Reading an antibody interface on a ThiS family protein

The starting design is an antibody Fv set against a helix and neighboring loops of its target, a ThiS family protein. All structures here are model-generated, and their binding effects are predicted rather than measured.

Target: MAKLRLLKTGHGDLCLAEWDKDRPETITDAAAAFAEHFTPGRLAFRLDGPGQTRPIRAFDATAPEILLVPAIQGG

Starting design: VH: EVQLQQSGAELVKPGASVKLSCTSSGFSFTDDFYQWVKQRPEEGLEWIGRIYPGDGYIKYDPKFQGKATITVDTSSNTAYLQLNSLTSEDTALYYCTRLEVGTVRLLEYWGQGTLVTVSA VL: DIQMTQSPASLSASVGETVTITCRASGNVGYYVSWFQQKQGKSPQLLVYSASRLADGVPSRFSGSGSGTQYSLKINSLQPEDFGTYYCQHTGRGPDTFGGGTKLEIK

Backbone model:
């Protein structure tokens, strides 16, 4: 199961969705969750293992894990 | 708009092989699943398998392992179904489908079907 | 492998009636059930996915429901264009097996 997570500053992270290529509908659900939570000012990364982090601009179903990083505090 | 264009009808002899094609127009070929479904005359639907061209992930119904091979050519946006060692049980209409899963709603498109007739 | 037992195999109904078609899975499929309509001589079309979500362009008189091993497709206020064959399919674990189909005939 691949995972979509949102990192909450100071509080750990939240699993927003999981998806499985054996069940294509789960990918649609994860893409919707990504679209809902990838708001302006947030960053998205795909995580492929230790030291293998890449920025992304759109949902990527091939990623084993996607992390959304919340906006840095405003002034 | 997305259209799936399948190759034309095939009349083949027992023991031969055939390769069916399904060409997709529209959005990126690598972002979606492609599936093949068999329908024998006057019978129901049988799922053969599915491929994800983005990373080559592939899944078959075990009943079709060795009978069917699903491949893709990303340069021509085409999915293929090869059927080996044809028998009369392989006479059927073969559908290609495209599942768009990277949107907020699941979309599924079906080709027109390709009739394969296996006759001596 | 999970098998889908679809019932009834055939059904006759009049325009305006409400009909229900069921599928029973041989194991829990976790809401991963789709429903298709196939009219004579045409390709199947997706009606419902994830048990209860309507596909784009499908009239609201269609609805899906169910959980665990029991799933249903309901057609309210049957229209002449609704006749044809209906299939369920699971996308749970193992091959994505279809039900045997239900032929809906309009009286």
């Amino acid at each position: 199961m691949a995972k979509l997570r949102l990192l909450k500053t100071g509080h750990g992270d939240l699993c927003l969705a999981e998806w499985d290529k054996d069940r294509p509908e789960t990918i649609t659900d994860a893409a919707a969750a990504f679209a809902e939570h990838f708001t302006p000012g947030r960053l998205a990364f795909r995580l492929d293992g230790p030291g293998q982090t890449r920025p992304i601009r759109a949902f990527d179903a091939t990623a084993p894990e996607i992390l959304l990083v919340p906006a840095i505090q405003g002034g | 708009e997305v259209q799936l264009q399948q190759s034309g009808a095939e009349l083949v002899k027992p023991g031969a092989s055939v390769k069916l094609s399904c060409t997709s127009s529209g959005f990126s070929f690598t972002d979606d699943f492609y599936q093949w479904v068999k329908q024998r005359p006057e019978e129901g639907l049988e799922w053969i398998g599915r491929i994800y061209p983005g990373d080559g992930y592939i899944k078959y119904d075990p009943k079709f392992q060795g009978k069917a091979t699903i491949t893709v050519d990303t340069s021509s946006n085409t999915a293929y179904l090869q059927l080996n060692s044809l028998t009369s049980e392989d006479t059927a209409l073969y559908y290609c489908t495209r599942l768009e899963v990277g949107t907020v709603r699941l979309l599924e498109y079906w080709g027109q079907g390709t009739l394969v007739t296996v006759s001596a | 492998d999970i098998q889908m037992t679809q019932s009834p195999a055939s059904l006759s109904a009049s325009v305006g009636e409400t009909v229900t078609i069921t599928c029973r899975a041989s194991g829990n499929v976790g809401y991963y059930v789709s429903w298709f309509q196939q009219k004579q001589g045409k390709s199947p079309q997706l009606l419902v996915y994830s048990a209860s979500r309507l596909a784009d362009g499908v009239p609201s008189r269609f609805s899906g429901s169910g959980s665990g091993t029991q799933y249903s497709l309901k057609i309210n206020s049957l229209q002449p264009e609704d006749f044809g064959t209906y299939y369920c399919q699971h996308t749970g674990r193992g091959p994505d097996t279809f039900g045997g189909g239900t032929k809906l005939e309009i009286k």

Binder residues are marked HC (heavy chain) or LC (light chain), numbered sequentially along each chain rather than by an antibody scheme. Unmarked residues are the target's.

HC Phe33, Arg50, Leu99 and Val101 surround Pro24 in the target helix. Beside it, Glu25 accepts a hydrogen bond from LC Thr91. Salt bridges join HC Asp55 to Lys21 and LC Arg53 to Asp29. Each mutant is made from and compared with the best design so far, called the reference.

1. Do HC Leu106→Met and LC Arg53→Lys make the binder stick better? Result: Yes, predicted binding improves, and this mutant becomes the reference. In CDR-H3, leucine lay against Glu25 and Thr28, whereas the flexible methionine covers Pro24 and Glu25. In CDR-L2, lysine preserves the salt bridge to Asp29. Nonpolar contact with the proline ring may help, but neither edit is tested alone.

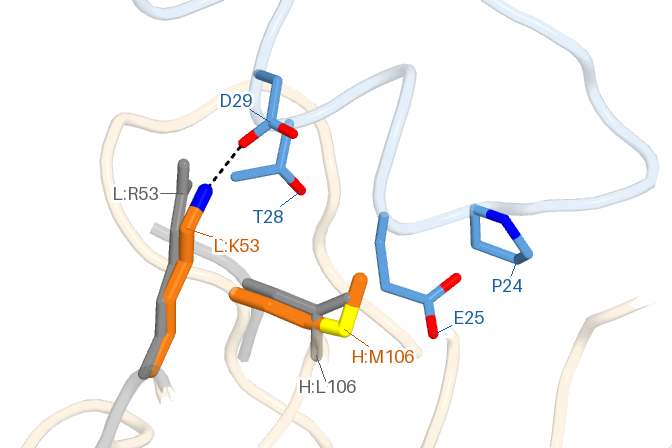
HC Leu106→Met and LC Arg53→Lys near Pro24, Glu25, Thr28 and Asp29, with old side chains gray, new ones orange and target residues blue. These views use one predicted model apiece and draw its polar contacts as dashes; the discussion ignores those that don't recur across predictions.

2. How does predicted affinity change with LC Tyr32→Phe? Result: It rises, and the edit is kept. Both rings rest against Arg23, Glu25 and Thr26 from CDR-L1. The tyrosine hydroxyl had no hydrogen bond to the target, so removing it may spare the cost of burying a polar group.

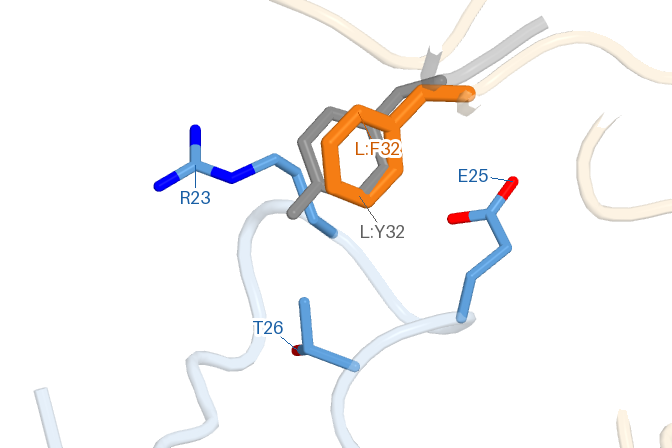
LC Tyr32→Phe beside Arg23, Glu25 and Thr26.

3. Does the HC Gly102→Thr mutant show enhanced affinity over the reference? Result: No, predicted affinity is greatly diminished, and the edit is dropped. This CDR-H3 glycine only grazes Ala31 and Phe59. The mutant cannot be placed reliably on the target, so contacts offer no explanation.

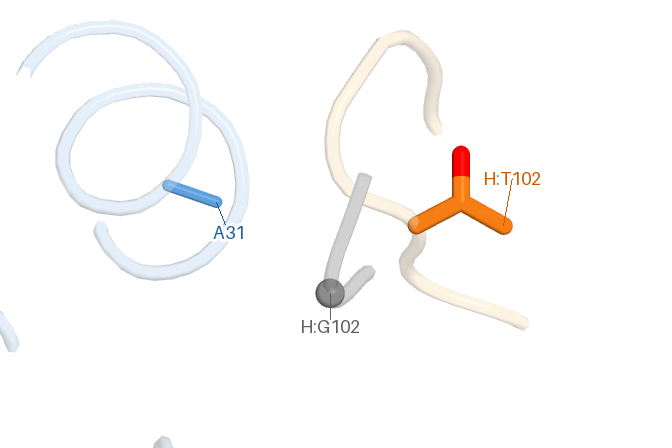
HC Gly102→Thr near Ala31.

4. How would binding shift with HC Arg50→Trp and LC Ser34→Asp? Result: It would likely weaken sharply, so the reference stands. The CDR-H2 arginine touches Pro24 and hydrogen-bonds to the Asp22 backbone, while the CDR-L1 serine brushes Glu25. No trustworthy pose emerges. Tryptophan might crowd the site, or aspartate might repel Glu25.

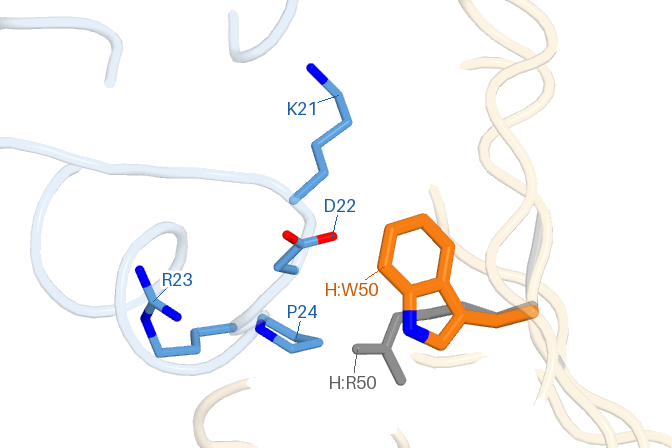
HC Arg50→Trp, laid onto the earlier design's pose, near Lys21, Asp22, Arg23 and Pro24.

5. Is the combination of HC Gly102→Ile, Val104→Pro and Leu107→Arg an upgrade? Result: Yes, a predicted upgrade, and all three CDR-H3 edits carry forward. Isoleucine settles against Phe59, a natural nonpolar partner. Proline gives up valine's contact with Ala32 but may stiffen the loop. Neither residue at HC 107 steadily touches the target. HC Tyr57 gains contacts with Asp22, while HC Val101 loses a backbone hydrogen bond to Thr28. No single edit can be credited.

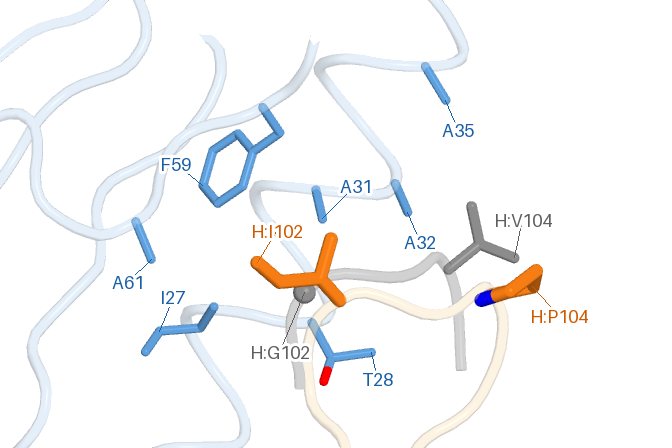
HC Gly102→Ile and Val104→Pro near Ile27, Thr28, Ala31, Ala32, Ala35, Phe59 and Ala61.

6. Up, down or flat: how do HC Ile102→Gly, HC Arg107→Phe and LC Tyr31→Arg affect binding? Result: Flat, as predicted, so the reference stays. Glycine surrenders the packing on Phe59, and HC 107 still makes no lasting contact. The new CDR-L1 arginine forms a salt bridge with Asp29, where tyrosine had no steady partner, and HC Val101 recovers its bond to Thr28. Gains and losses may cancel.

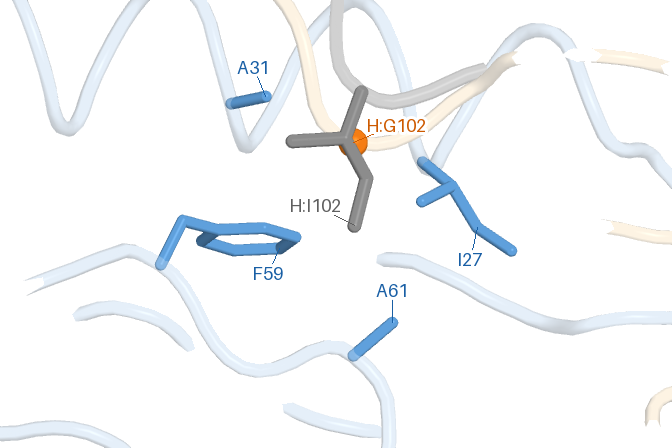
HC Ile102→Gly near Ile27, Ala31, Phe59 and Ala61.

7. Does HC Met106→Gln make the binder stick better? Result: No, predicted binding worsens, and methionine stays. Glutamine leaves Pro24 and Glu25 to hydrogen-bond with Thr28. Leucine also lacked the Pro24 contact, suggesting that covering this ring is worth more than a new polar bond.

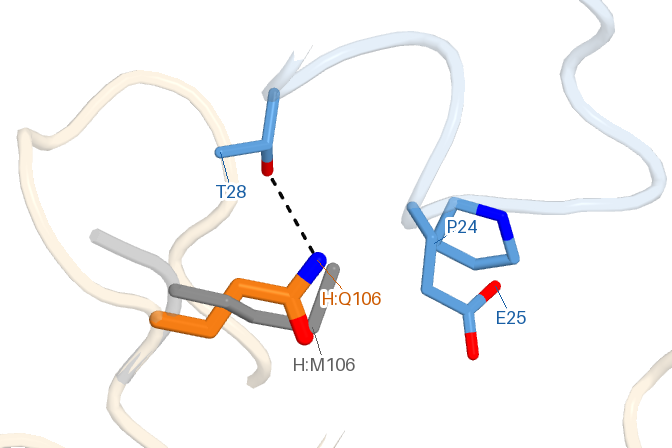
HC Met106→Gln near Pro24, Glu25 and Thr28.

8. What happens to predicted affinity with LC Phe32→Gly and Thr91→Phe? Result: It falls, and both edits are discarded. Glycine removes the ring that lay against Arg23 and Thr26. In CDR-L3, phenylalanine reaches Pro24 but cannot replace threonine's hydrogen bond to Glu25. Either loss could be responsible.

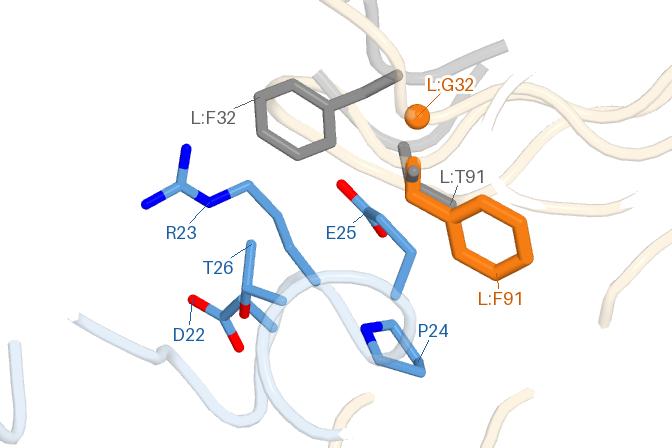
LC Thr91→Phe and Phe32→Gly near Asp22, Arg23, Pro24, Glu25 and Thr26.

9. Does the mutant with HC Tyr52→Trp and LC Phe32→Leu show enhanced affinity? Result: No, computed affinity is much diminished, leaving the reference unchanged. The CDR-H2 tyrosine fits against Lys21, Ala61 and Thr62, and the phenylalanine against Arg23 and Thr26. Tryptophan may be too large, or leucine a poor substitute for a flat ring, but without a dependable pose these remain guesses.

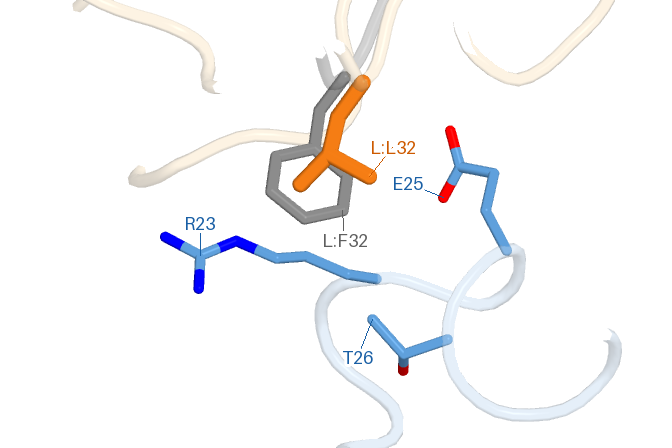
LC Phe32→Leu, laid onto the earlier design's pose, near Arg23, Glu25 and Thr26.

10. How would binding shift with HC Asp32→Ala and Ile102→Thr? Result: It would probably strengthen, and this mutant becomes the reference. Threonine, branched like isoleucine, keeps the Phe59 contact. HC 32, in CDR-H1, has no steady contact either way, though losing a negative charge may suit this acidic site. HC Val101 regains its backbone bond to Thr28 and HC Pro104 meets Ala32, while HC Arg50 loses its bond to Asp22. Threonine at HC 102 fared badly in mutant 3, so its effect apparently depends on the surrounding sequence.

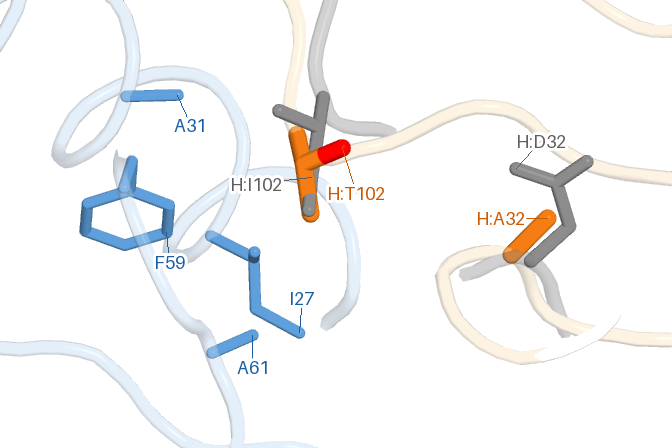
HC Ile102→Thr and Asp32→Ala, shown with Ile27, Ala31, Phe59 and Ala61.

11. Is LC Lys53→Arg with LC Gly92→Asp an upgrade? Result: Yes, a predicted upgrade, and both edits are kept. Each residue actually loses a direct bond. The restored arginine only skims Asp29, and the CDR-L3 aspartate lacks glycine's backbone hydrogen bond to Arg23. However, LC Tyr31 now hydrogen-bonds to Asp29, LC Arg93 pairs backbones with Asp22, and HC Tyr57 shifts a bond from the Asp22 backbone to that of Lys21. The benefit may be indirect.

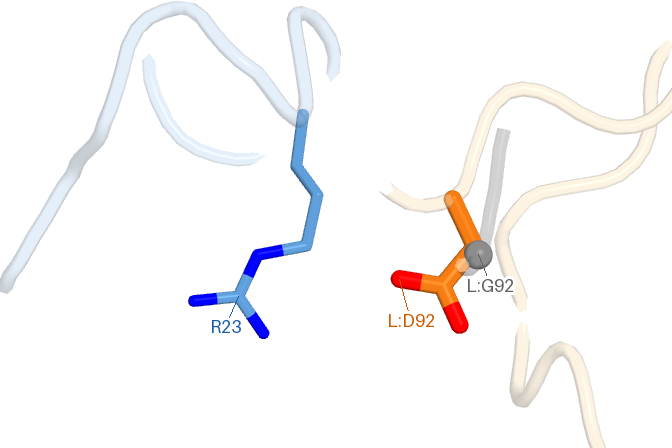
LC Gly92→Asp beside Arg23.

12. Up, down or flat: how do HC Pro104→Phe and LC Gly94→Arg affect binding? Result: Down, by prediction, so neither is kept. Phenylalanine contacts Ala35 instead of Ala32, farther along the helix. In CDR-L3, glycine was just touching Asp22, but arginine finds no stable partner. Either swap could disturb its loop's shape.

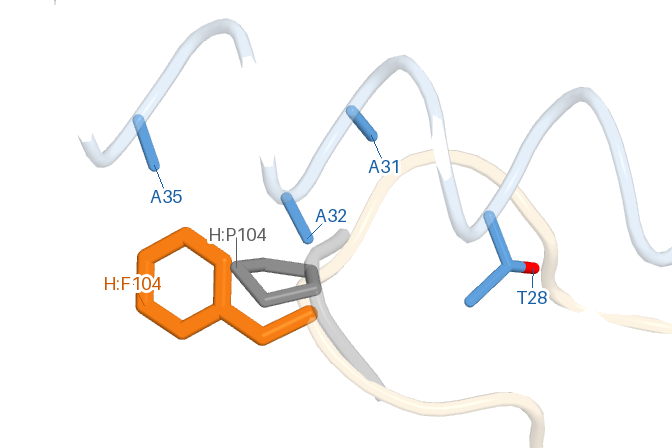
HC Pro104→Phe near Thr28, Ala31, Ala32 and Ala35.

13. Does HC Arg105→Tyr make the binder stick better? Result: No, predicted binding stays roughly where it was, and arginine is retained. Both side chains make only glancing contact with Thr28, so this CDR-H3 position probably contributes little directly.

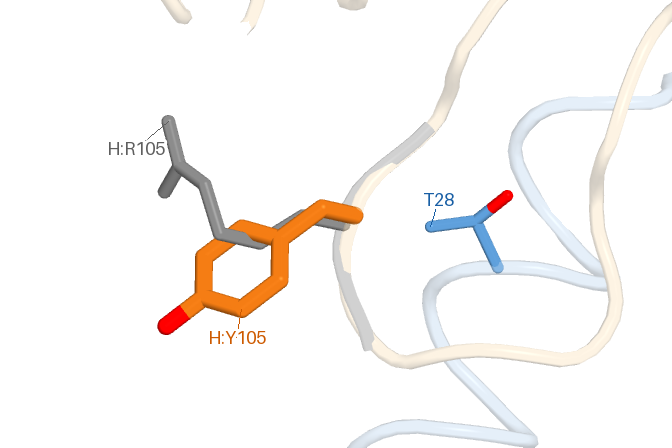
HC Arg105→Tyr near Thr28.

14. How does predicted affinity respond to HC Phe33→Met, LC Tyr31→Arg and LC Ser50→Met? Result: It falls, and the reference holds. In CDR-H1, methionine keeps Lys21 and Pro24 but misses Ile27, which the ring reached. Arginine loses tyrosine's hydrogen bond to Asp29 without forming the salt bridge seen in mutant 6. The CDR-L2 methionine presses on Glu25 more than serine did, and LC Arg53 regains its bridge to Asp29, but these gains seem insufficient.

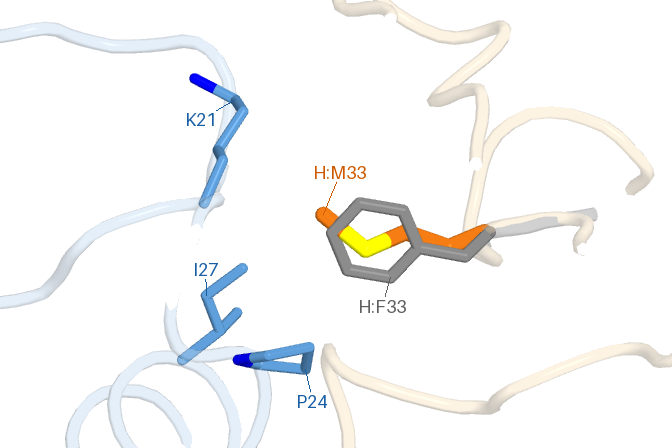
HC Phe33→Met near Lys21, Pro24 and Ile27.

15. Does the mutant with HC Asp55→Pro and LC Thr91→Ala show enhanced affinity? Result: No, predicted affinity is severely diminished, and both edits are dropped. In CDR-H2, proline still touches Thr62 but forfeits the Lys21 salt bridge, and HC Tyr52 and Tyr57 also lose contacts with that lysine. Alanine has no hydroxyl for Glu25. Leaving two charged groups without these partners probably outweighs a new bridge from LC Asp92 to Arg23.

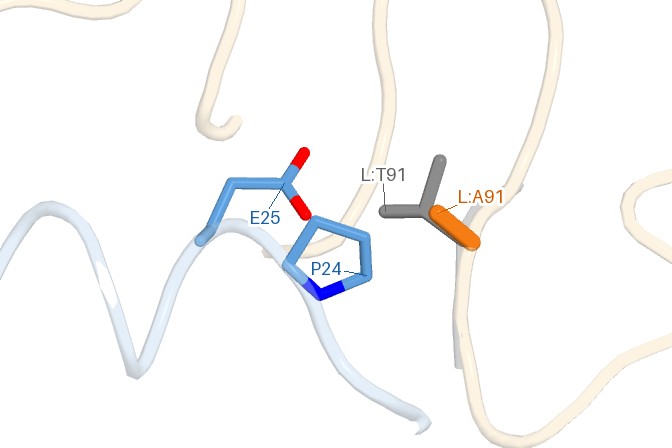
LC Thr91→Ala near Pro24 and Glu25.

16. How would binding shift with HC Asp55→Gly and LC Arg53→Met? Result: It would likely weaken greatly, so the reference stands. The binder adopts a different pose. Glycine, lacking aspartate's hold on Lys21 and Thr62, ends up faintly touching Arg57 and Ala58, while methionine lies near Ile72 rather than Asp29. Both mutants lacking HC Asp55 fare very poorly, suggesting that it anchors the pose, although each carries another edit.

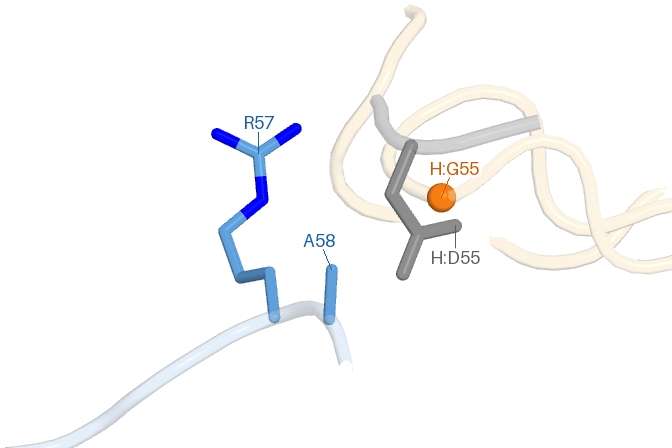
HC Asp55→Gly near Arg57 and Ala58, with the old binder laid onto the new pose.

The best design overall is mutant 11, predicted to bind far better than the start and with a confidently modelled interface. Its net edits are HC Asp32→Ala, Gly102→Thr, Val104→Pro, Leu106→Met and Leu107→Arg, plus LC Tyr32→Phe and Gly92→Asp.

Final design: VH: EVQLQQSGAELVKPGASVKLSCTSSGFSFTDAFYQWVKQRPEEGLEWIGRIYPGDGYIKYDPKFQGKATITVDTSSNTAYLQLNSLTSEDTALYYCTRLEVTTPRMREYWGQGTLVTVSA VL: DIQMTQSPASLSASVGETVTITCRASGNVGYFVSWFQQKQGKSPQLLVYSASRLADGVPSRFSGSGSGTQYSLKINSLQPEDFGTYYCQHTDRGPDTFGGGTKLEIK

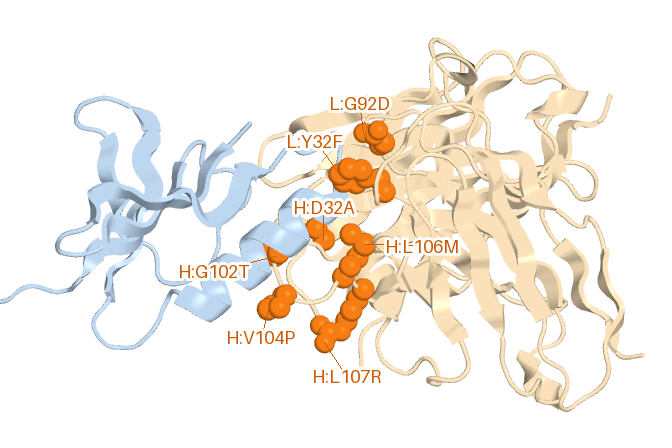
The final complex, with the target pale blue, the binder pale orange and side chains that differ from the start as orange spheres.

Against this target, the predictions favor nonpolar cover for Pro24 and Ile27, supplied by HC Phe33, Leu99, Val101 and Met106, with HC Val101 also bonding through its backbone to Thr28. They favor partners for the nearby charges: an acid at HC 55 for Lys21, HC Tyr57 and Lys59 for Asp22, and a small hydroxyl side chain at LC 91 for Glu25. Phenylalanine suits LC 32, against Arg23, Glu25 and Thr26. Contacts with Asp29 appear more negotiable, and HC 102 can reach Phe59 with a branched side chain, depending on context.

The predictions discourage glutamine at HC 106. With less certainty, since the edits came in groups, they also discourage removing HC Asp55 or LC Thr91, losing the rings at HC 33 or LC 32, placing tryptophan at HC 50 or 52, and adding an acid beside Glu25.